The target was bacterial methionyl-tRNA formyltransferase.

Target sequence: MGSIIIATSQPRNRYLASTISERLASDVRLITRKEELSKELLRELCPDWIFLPHWSYIVPPEIYENFRTVVFHMTDLPFGRGGSPLQNLIVRGFETTQLSAIQCQEGLDTGPIYLKEPLELSGSAEDILRRAARIIEEMIVRIVRESPVPVPQEGEIVEFRRRKPEDSELTGATFPDLKSVYNFIRMLDGEGYPPAFLRLGSFRMEFGNAEMQEGEIRASVRIRRDD

Starting nanobody, numbered sequentially rather than by an antibody scheme: QVQLVESGGGLVQAGGSLRLSCVVSGSTFSKSVKGWYRQAPGKQRELVAAISSSGWTYYVDSVKGRFTISKDNAKKTVYLQMNSLKPEDTADYFCNLRSWRSIGEQVWGQGTQVTVSS

Predicted complex (target, then binder):
Amino acid sequence: MGSIIIATSQPRNRYLASTISERLASDVRLITRKEELSKELLRELCPDWIFLPHWSYIVPPEIYENFRTVVFHMTDLPFGRGGSPLQNLIVRGFETTQLSAIQCQEGLDTGPIYLKEPLELSGSAEDILRRAARIIEEMIVRIVRESPVPVPQEGEIVEFRRRKPEDSELTGATFPDLKSVYNFIRMLDGEGYPPAFLRLGSFRMEFGNAEMQEGEIRASVRIRRDD
Amino acid sequence: QVQLVESGGGLVQAGGSLRLSCVVSGSTFSKSVKGWYRQAPGKQRELVAAISSSGWTYYVDSVKGRFTISKDNAKKTVYLQMNSLKPEDTADYFCNLRSWRSIGEQVWGQGTQVTVSS
């Protein structure tokens, strides 16, 4: 029925193109590279919707001002605008969050809200991101079918700072309990995140697959030369 | 065979209005992206406006607020309402159908001339 672009930088989200095409009986075009999302292409295709699950590039005004351009953010906006939302939530002790679908506009995560859906923050970052992809799938279907009018964000604005790779070093953090160590490891245990690590001389120990049981954490370690 | 027939062009004074029509035969009109393009003498053909199969509209900046694209699926017709016309709008106007699924598959009309005098 309609025409949809799905643009994503993360391979885990690429399946959305075929699944959404089937579920909505719609023409869907998958975009995975920055240069593919151009005003020339969009003027030619005139899509009904552009969905950008985990798109790593700035969307220029000539796109979001002319097309319904939906981005997804793992916080209860306007709380948690900014980078590294998953990690910033976990260090704050959140066990759940809202996944917000918003209209892209000028400013970081400032656009009006199409939908919010709860997202459980259990498991590794990879587990959480795969769970988020399934929720995003349902949100896309609902947005296309219902065409909701997005509503301006209301409430207290809290901005998150984007984490840097050096922030993954365990010795730079404070751990009041064993659960905070578990959270630090698991929140970085996913494709694309610098893993939690300790330095061992000229080597570093990278942690993953953390499992917490009473009184201990079990995790895998990969030791590599610290380059 | 798909055919597109434009009509409604002509001579008009600046500030005036014209309505272009494009009747489509022999195609699945409702599933196409419909567009109006124009070509002034010595210039390349340029997009003016487009409408998706579901009715989403796009306009180039030079015509926003002055031109309105619309469609009638039952009549297999796409329209361009052109208001507040300027001499720089003088061009041949072409109707176009494009398919989302078929790369490079486009169908063009013969064009209709719009001349805006000062």

All structures and effects on binding below are a prediction model's estimates, presumably sensible but never measured.

## Variant 1: R101L

The nanobody's R101, in CDR3, lay against target D27 and formed a salt bridge with it. R101L was predicted to weaken binding, so the starting design was kept. Leucine only grazed D27. In this version of the loop, it probably gave up the charge pair without anything else holding that position to the target.

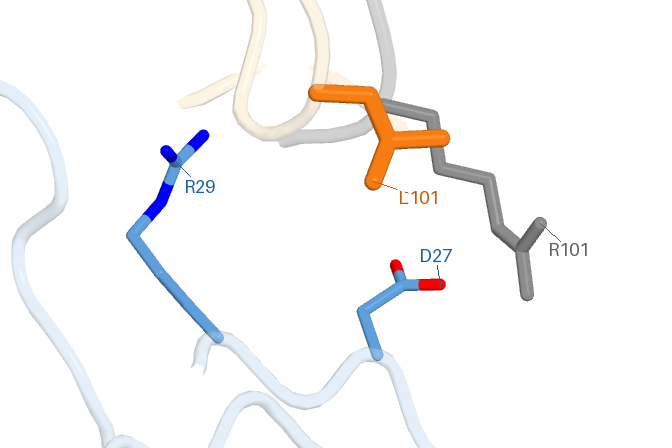
R101L near target D27 and R29, with the old side chain in gray, the new one in orange and target residues in blue. In every panel, a dashed line is a polar contact in that particular model; the description keeps to bonds found in a majority of the models.

## Variant 2: Y58Q

In CDR2, Y58 hydrogen-bonded to target R43 and rested against R43, N66 and F67. With Y58Q the modelled interface deteriorated sharply, and tyrosine stayed.

Glutamine touched target C46 and F67 and bonded to the N66 backbone, but let go of R43. The nanobody's W56 also lost its hold on target N66 and F67, and R101 its packing against target D27. The tyrosine ring likely both covered this patch and supported W56, which a slimmer, flexible amide could not do.

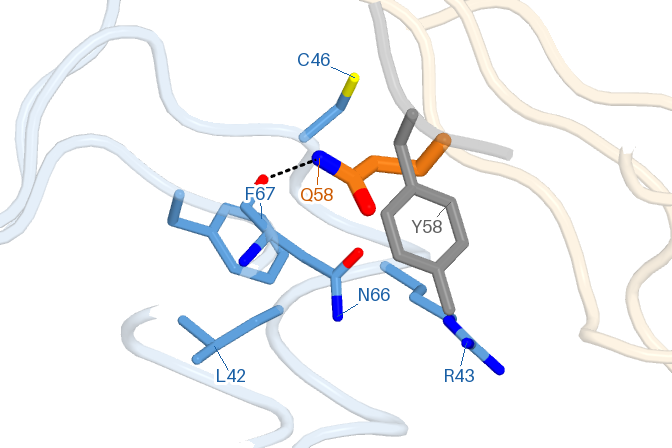
Y58Q with target R43, C46, N66 and F67.

## Variant 3: W100F

W100 in CDR3 covered a partly hydrophobic patch made of target S3, I4, I5, D27, L45 and P47. W100F was predicted to strengthen binding and became the best design so far.

Phenylalanine lost I4 and I5 but reached target R29, adding a hydrogen bond from its own backbone. The backbone of nanobody R101 also bonded to R29, and nanobody I103 met target L41. The smaller ring may have let the loop settle closer to the target strand while still burying an aromatic surface.

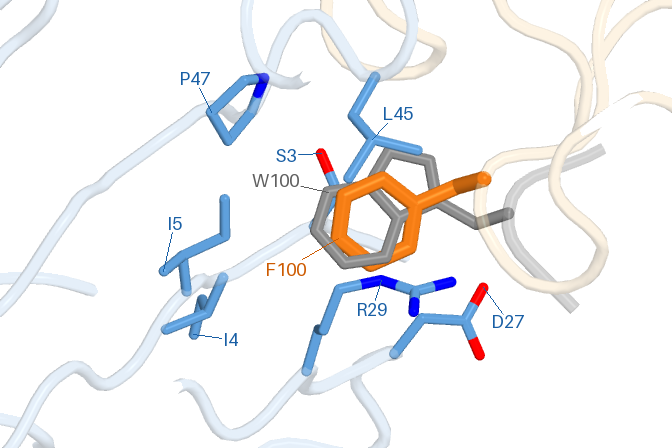
W100F among target S3, I4, I5, D27, R29, L45 and P47.

## Variant 4: W56D

The CDR2 residue W56 leaned on target F67 and R68 and hydrogen-bonded to the N66 backbone. W56D was far inferior by the score and was dropped. The variant could not be placed reliably on the target, so its contacts are unknown. Plausibly, it suffered from losing a broad aromatic surface and from bringing a negative charge near target D48.

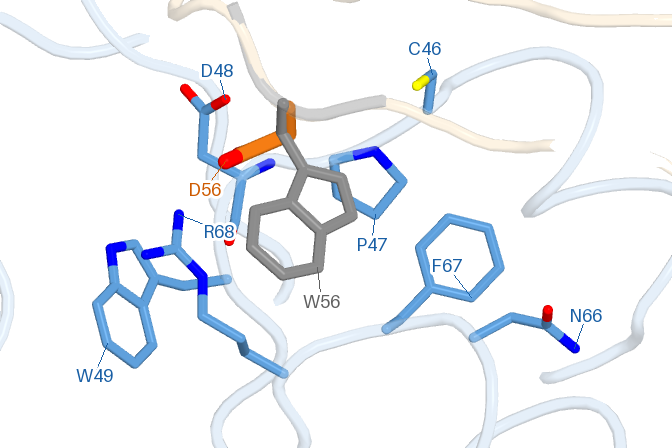
W56D laid onto the earlier design's pose, near target D48, N66, F67 and R68.

## Variant 5: I103L

I103 in CDR3 touched target R29 and L41. I103L was predicted to be tolerated but brought no clear gain, so isoleucine remained. Leucine kept only the L41 contact, and the backbone of nanobody G104 lost its hydrogen bond to target E44. This part of the interface seemed fairly indifferent to how the aliphatic side chain branched.

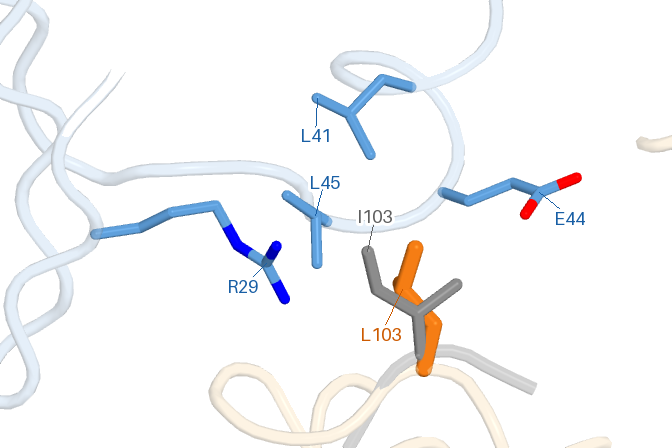
I103L beside target R29, L41, E44 and L45.

## Variant 6: R98Q

R98, also in CDR3, lay along E44 in a target helix. R98Q was predicted to diminish binding greatly and was not kept.

Glutamine made only glancing contact with target E44 and L45. Hydrogen bonds also disappeared between nanobody G104 and target E44, and between nanobody W56 and the target N66 backbone. The likely problem was that glutamine removed a contact with the helix and supplied no substitute, unsettling the fit as far away as CDR2.

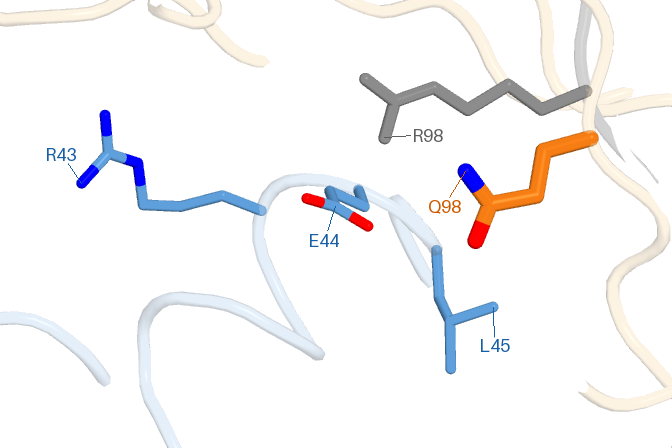
R98Q with target R43, E44 and L45.

## Variant 7: R101L on the W100F background

With F100 in place, the nanobody's R101 still touched target D27 and formed the salt bridge, and its backbone now bonded to target R29. Here R101L was predicted to boost binding, and it was carried forward.

Leucine stayed against D27 and kept the backbone bond to R29. Nanobody F100 gained contact with target I4, although G104 lost its bond to target E44. The same mutation had been unfavorable in the starting design. Perhaps the backbone bonds to R29 now anchored the loop, making the salt bridge dispensable and holding leucine where it could pack.

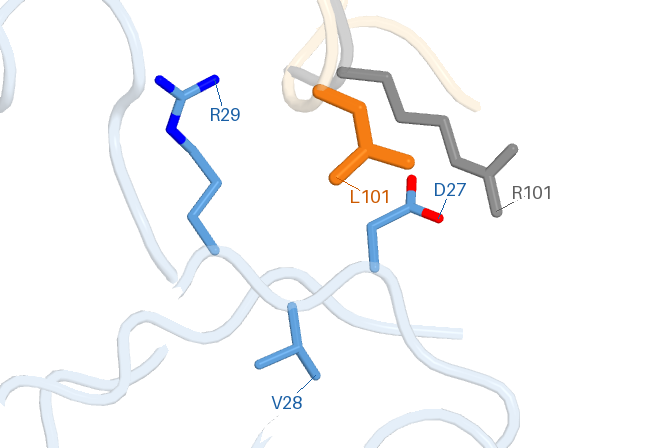
R101L next to target D27, V28 and R29.

## Variant 8: T28D/S54G/G55W/S102K

Of the nanobody residues changed, T28 in CDR1 and G55 in CDR2 had no consistent target contact. S54 in CDR2 hydrogen-bonded to target D48, and S102 in CDR3 brushed target R29. The modelled interface improved with T28D/S54G/G55W/S102K, which became the best design so far.

The backbones of nanobody G54, W55 and W56 now all bonded to target D48, and W56 also rested against it. Nanobody D28 made no steady contact, K102 only skimmed target R29, and I103 lost target L41. Backbone NH groups in a turn are good partners for a carboxylate, so a reshaped CDR2 is a plausible explanation. No single mutation can be credited, since they arrived together.

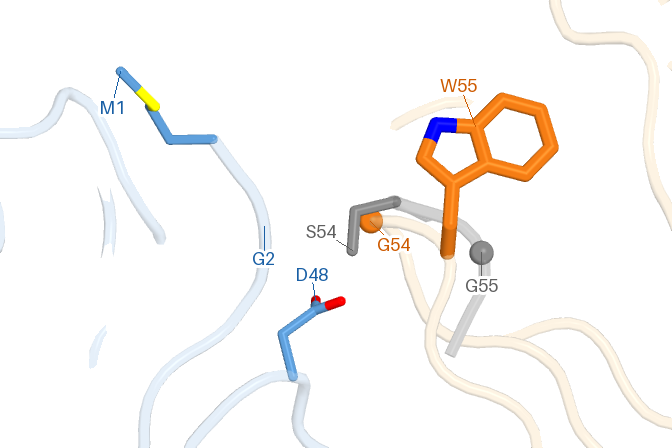
S54G and G55W with target M1, G2 and D48.

## Variant 9: V33I

V33 in CDR1 made a hydrophobic contact with target L45. V33I left predicted binding about the same, and valine was retained. Isoleucine also touched L45. Nanobody R98 exchanged the salt bridge it had by now formed with target E44 for a bond to that residue's backbone, and Y58 lost its hydrogen bond to target R43. The extra carbon apparently fitted, but with no net benefit.

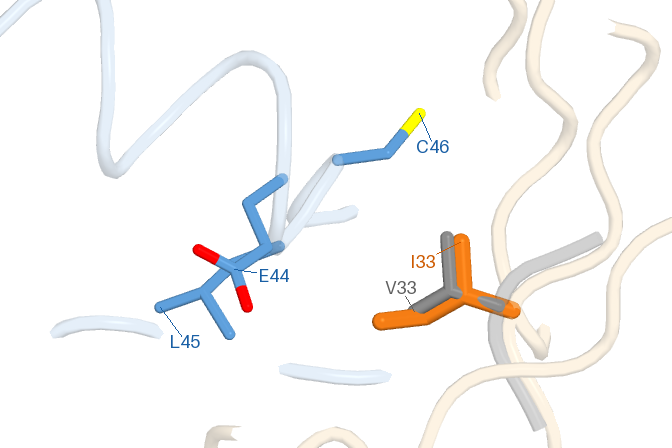
V33I beside target E44, L45 and C46.

## Variant 10: S52E/S53V/G54I/R98T

In CDR2, S52 sat against target C46 and hydrogen-bonded to D48, S53 lightly brushed target G2, S3 and D48, and G54 bonded to D48 through its backbone. In CDR3, R98 formed its salt bridge with target E44. S52E/S53V/G54I/R98T was predicted to be severely damaging and was discarded.

No dependable binding pose emerged. Glutamate may have crowded the site and repelled target D48, or the branched side chains may have distorted the CDR2 turn, but the effects cannot be separated.

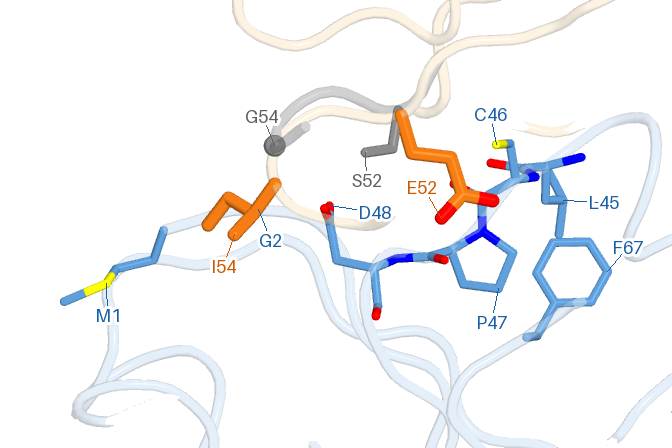
S52E and G54I laid onto the earlier design's pose, near target G2, C46, P47 and D48.

## Variant 11: R98S

The nanobody's R98 met target E44 through both packing and charge pairing. R98S came out roughly level by the score, so arginine stayed.

Serine hydrogen-bonded to the E44 backbone, nanobody G104 regained its backbone bond to E44, and I103 returned to target L41. These contacts probably offset the lost salt bridge, suggesting that a hold on this helix mattered more than positive charge. Glutamine had found no such compensation, though it was tried in an earlier design.

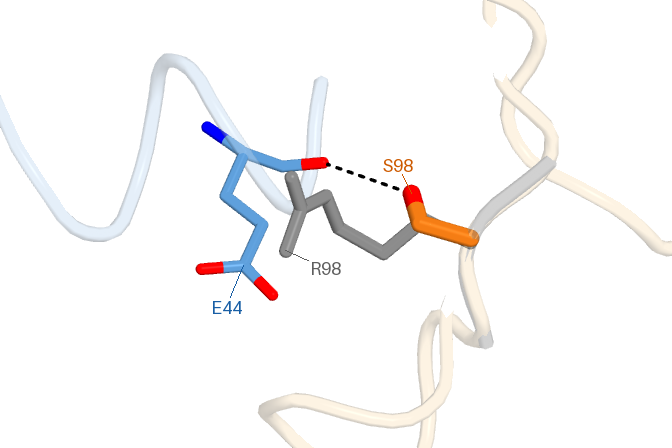
R98S with target E44.

## Variant 12: S52K

S52 in CDR2 was nestled against target C46, with its hydroxyl bonded to target D48. S52K was predicted to weaken binding drastically and was rejected. The variant had no reliable placement from which to read contacts. Lysine might seem a natural partner for aspartate, but this position likely lacked room for a long side chain, whatever its charge.

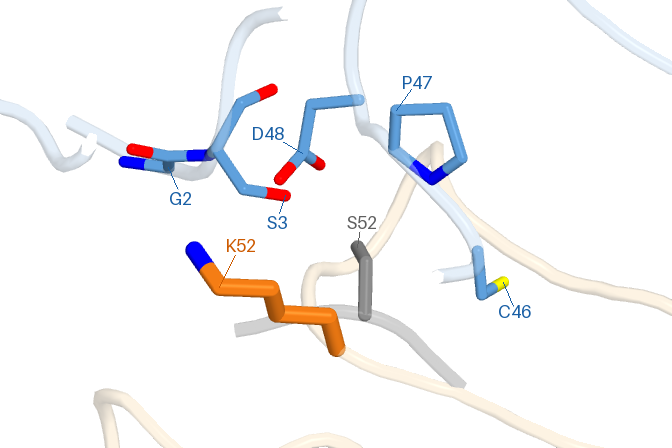
S52K laid onto the earlier design's pose, near target C46, P47 and D48.

## Variant 13: F100V

By now F100 in CDR3 touched target S3, I4, I5, D27, V28, R29, L45 and P47, and its backbone bonded to R29. The modelled interface deteriorated badly with F100V, and phenylalanine was kept.

Valine reached only S3 and D27. Also lost were the salt bridges from nanobody K31 to target D27 and from nanobody R98 to target E44, along with the L101 backbone bond to target R29. Valine was presumably too short to fill the patch and keep the surrounding loops seated.

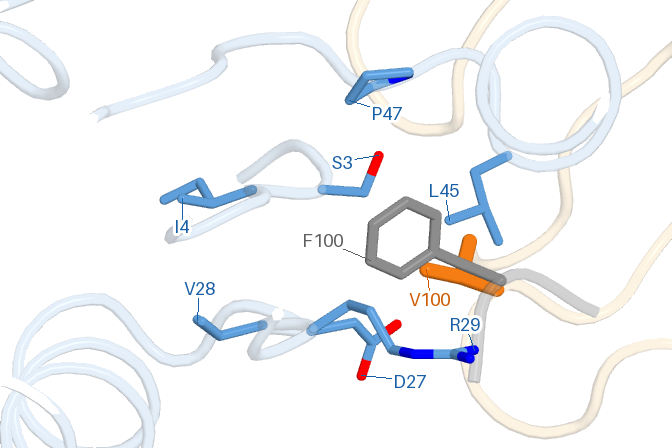
F100V among target S3, I4, D27, V28, R29, L45 and P47.

## Variant 14: A50N/S52F/R98I/F100V

A50 and S52 in CDR2 both touched target C46, with S52 also bonded to target D48. In CDR3, R98 paired with target E44, and F100 filled the patch between the target's strands and L45. A50N/S52F/R98I/F100V proved far inferior by the score and was not adopted.

Without a trustworthy pose, contacts cannot explain the result. F100V had been predicted to be very damaging alone, and a bulky ring at position 52 may have added crowding.

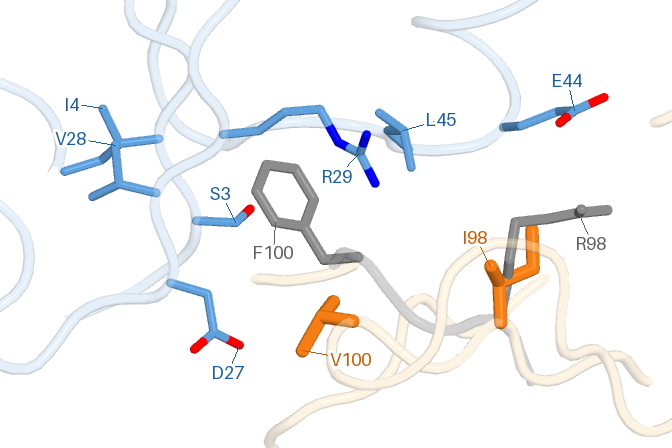
F100V and R98I laid onto the earlier design's pose, near target S3, D27, R29, E44 and L45.

## The final design and what the predictions favor

The best design overall was variant 8, carrying T28D/S54G/G55W/W100F/R101L/S102K relative to the start. It was far superior to the starting nanobody by the score, and its interface was predicted with confidence.

Final sequence: QVQLVESGGGLVQAGGSLRLSCVVSGSDFSKSVKGWYRQAPGKQRELVAAISSGWWTYYVDSVKGRFTISKDNAKKTVYLQMNSLKPEDTADYFCNLRSFLKIGEQVWGQGTQVTVSS

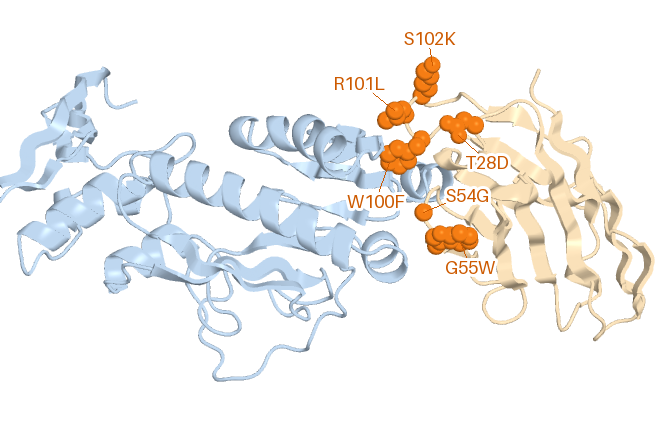
The final complex, with the target in pale blue, the nanobody in pale orange and side chains that differ from the start as orange spheres.

In CDR3, the predictions favor phenylalanine at 100, covering target I4, I5, V28, L45 and P47, with the backbone at 100 and 101 bonded to target R29. Leucine at 101 was favored only once F100 was present. Position 98 appears to need a hold on target E44, through either arginine's salt bridge or serine's hydrogen bond.

In CDR2, they favor small residues at 50 and 52 against target C46, with S52 and the backbone of 54 to 56 bonding to target D48. The aromatic W56 and Y58 together cover target R43, N66, F67 and R68. Nanobody positions 33 and 103 accepted conservative aliphatic swaps without benefit.

The predictions argue against long or bulky side chains at 52, smaller polar replacements for the rings at 56 and 58, glutamine at 98, and a residue as small as valine at 100.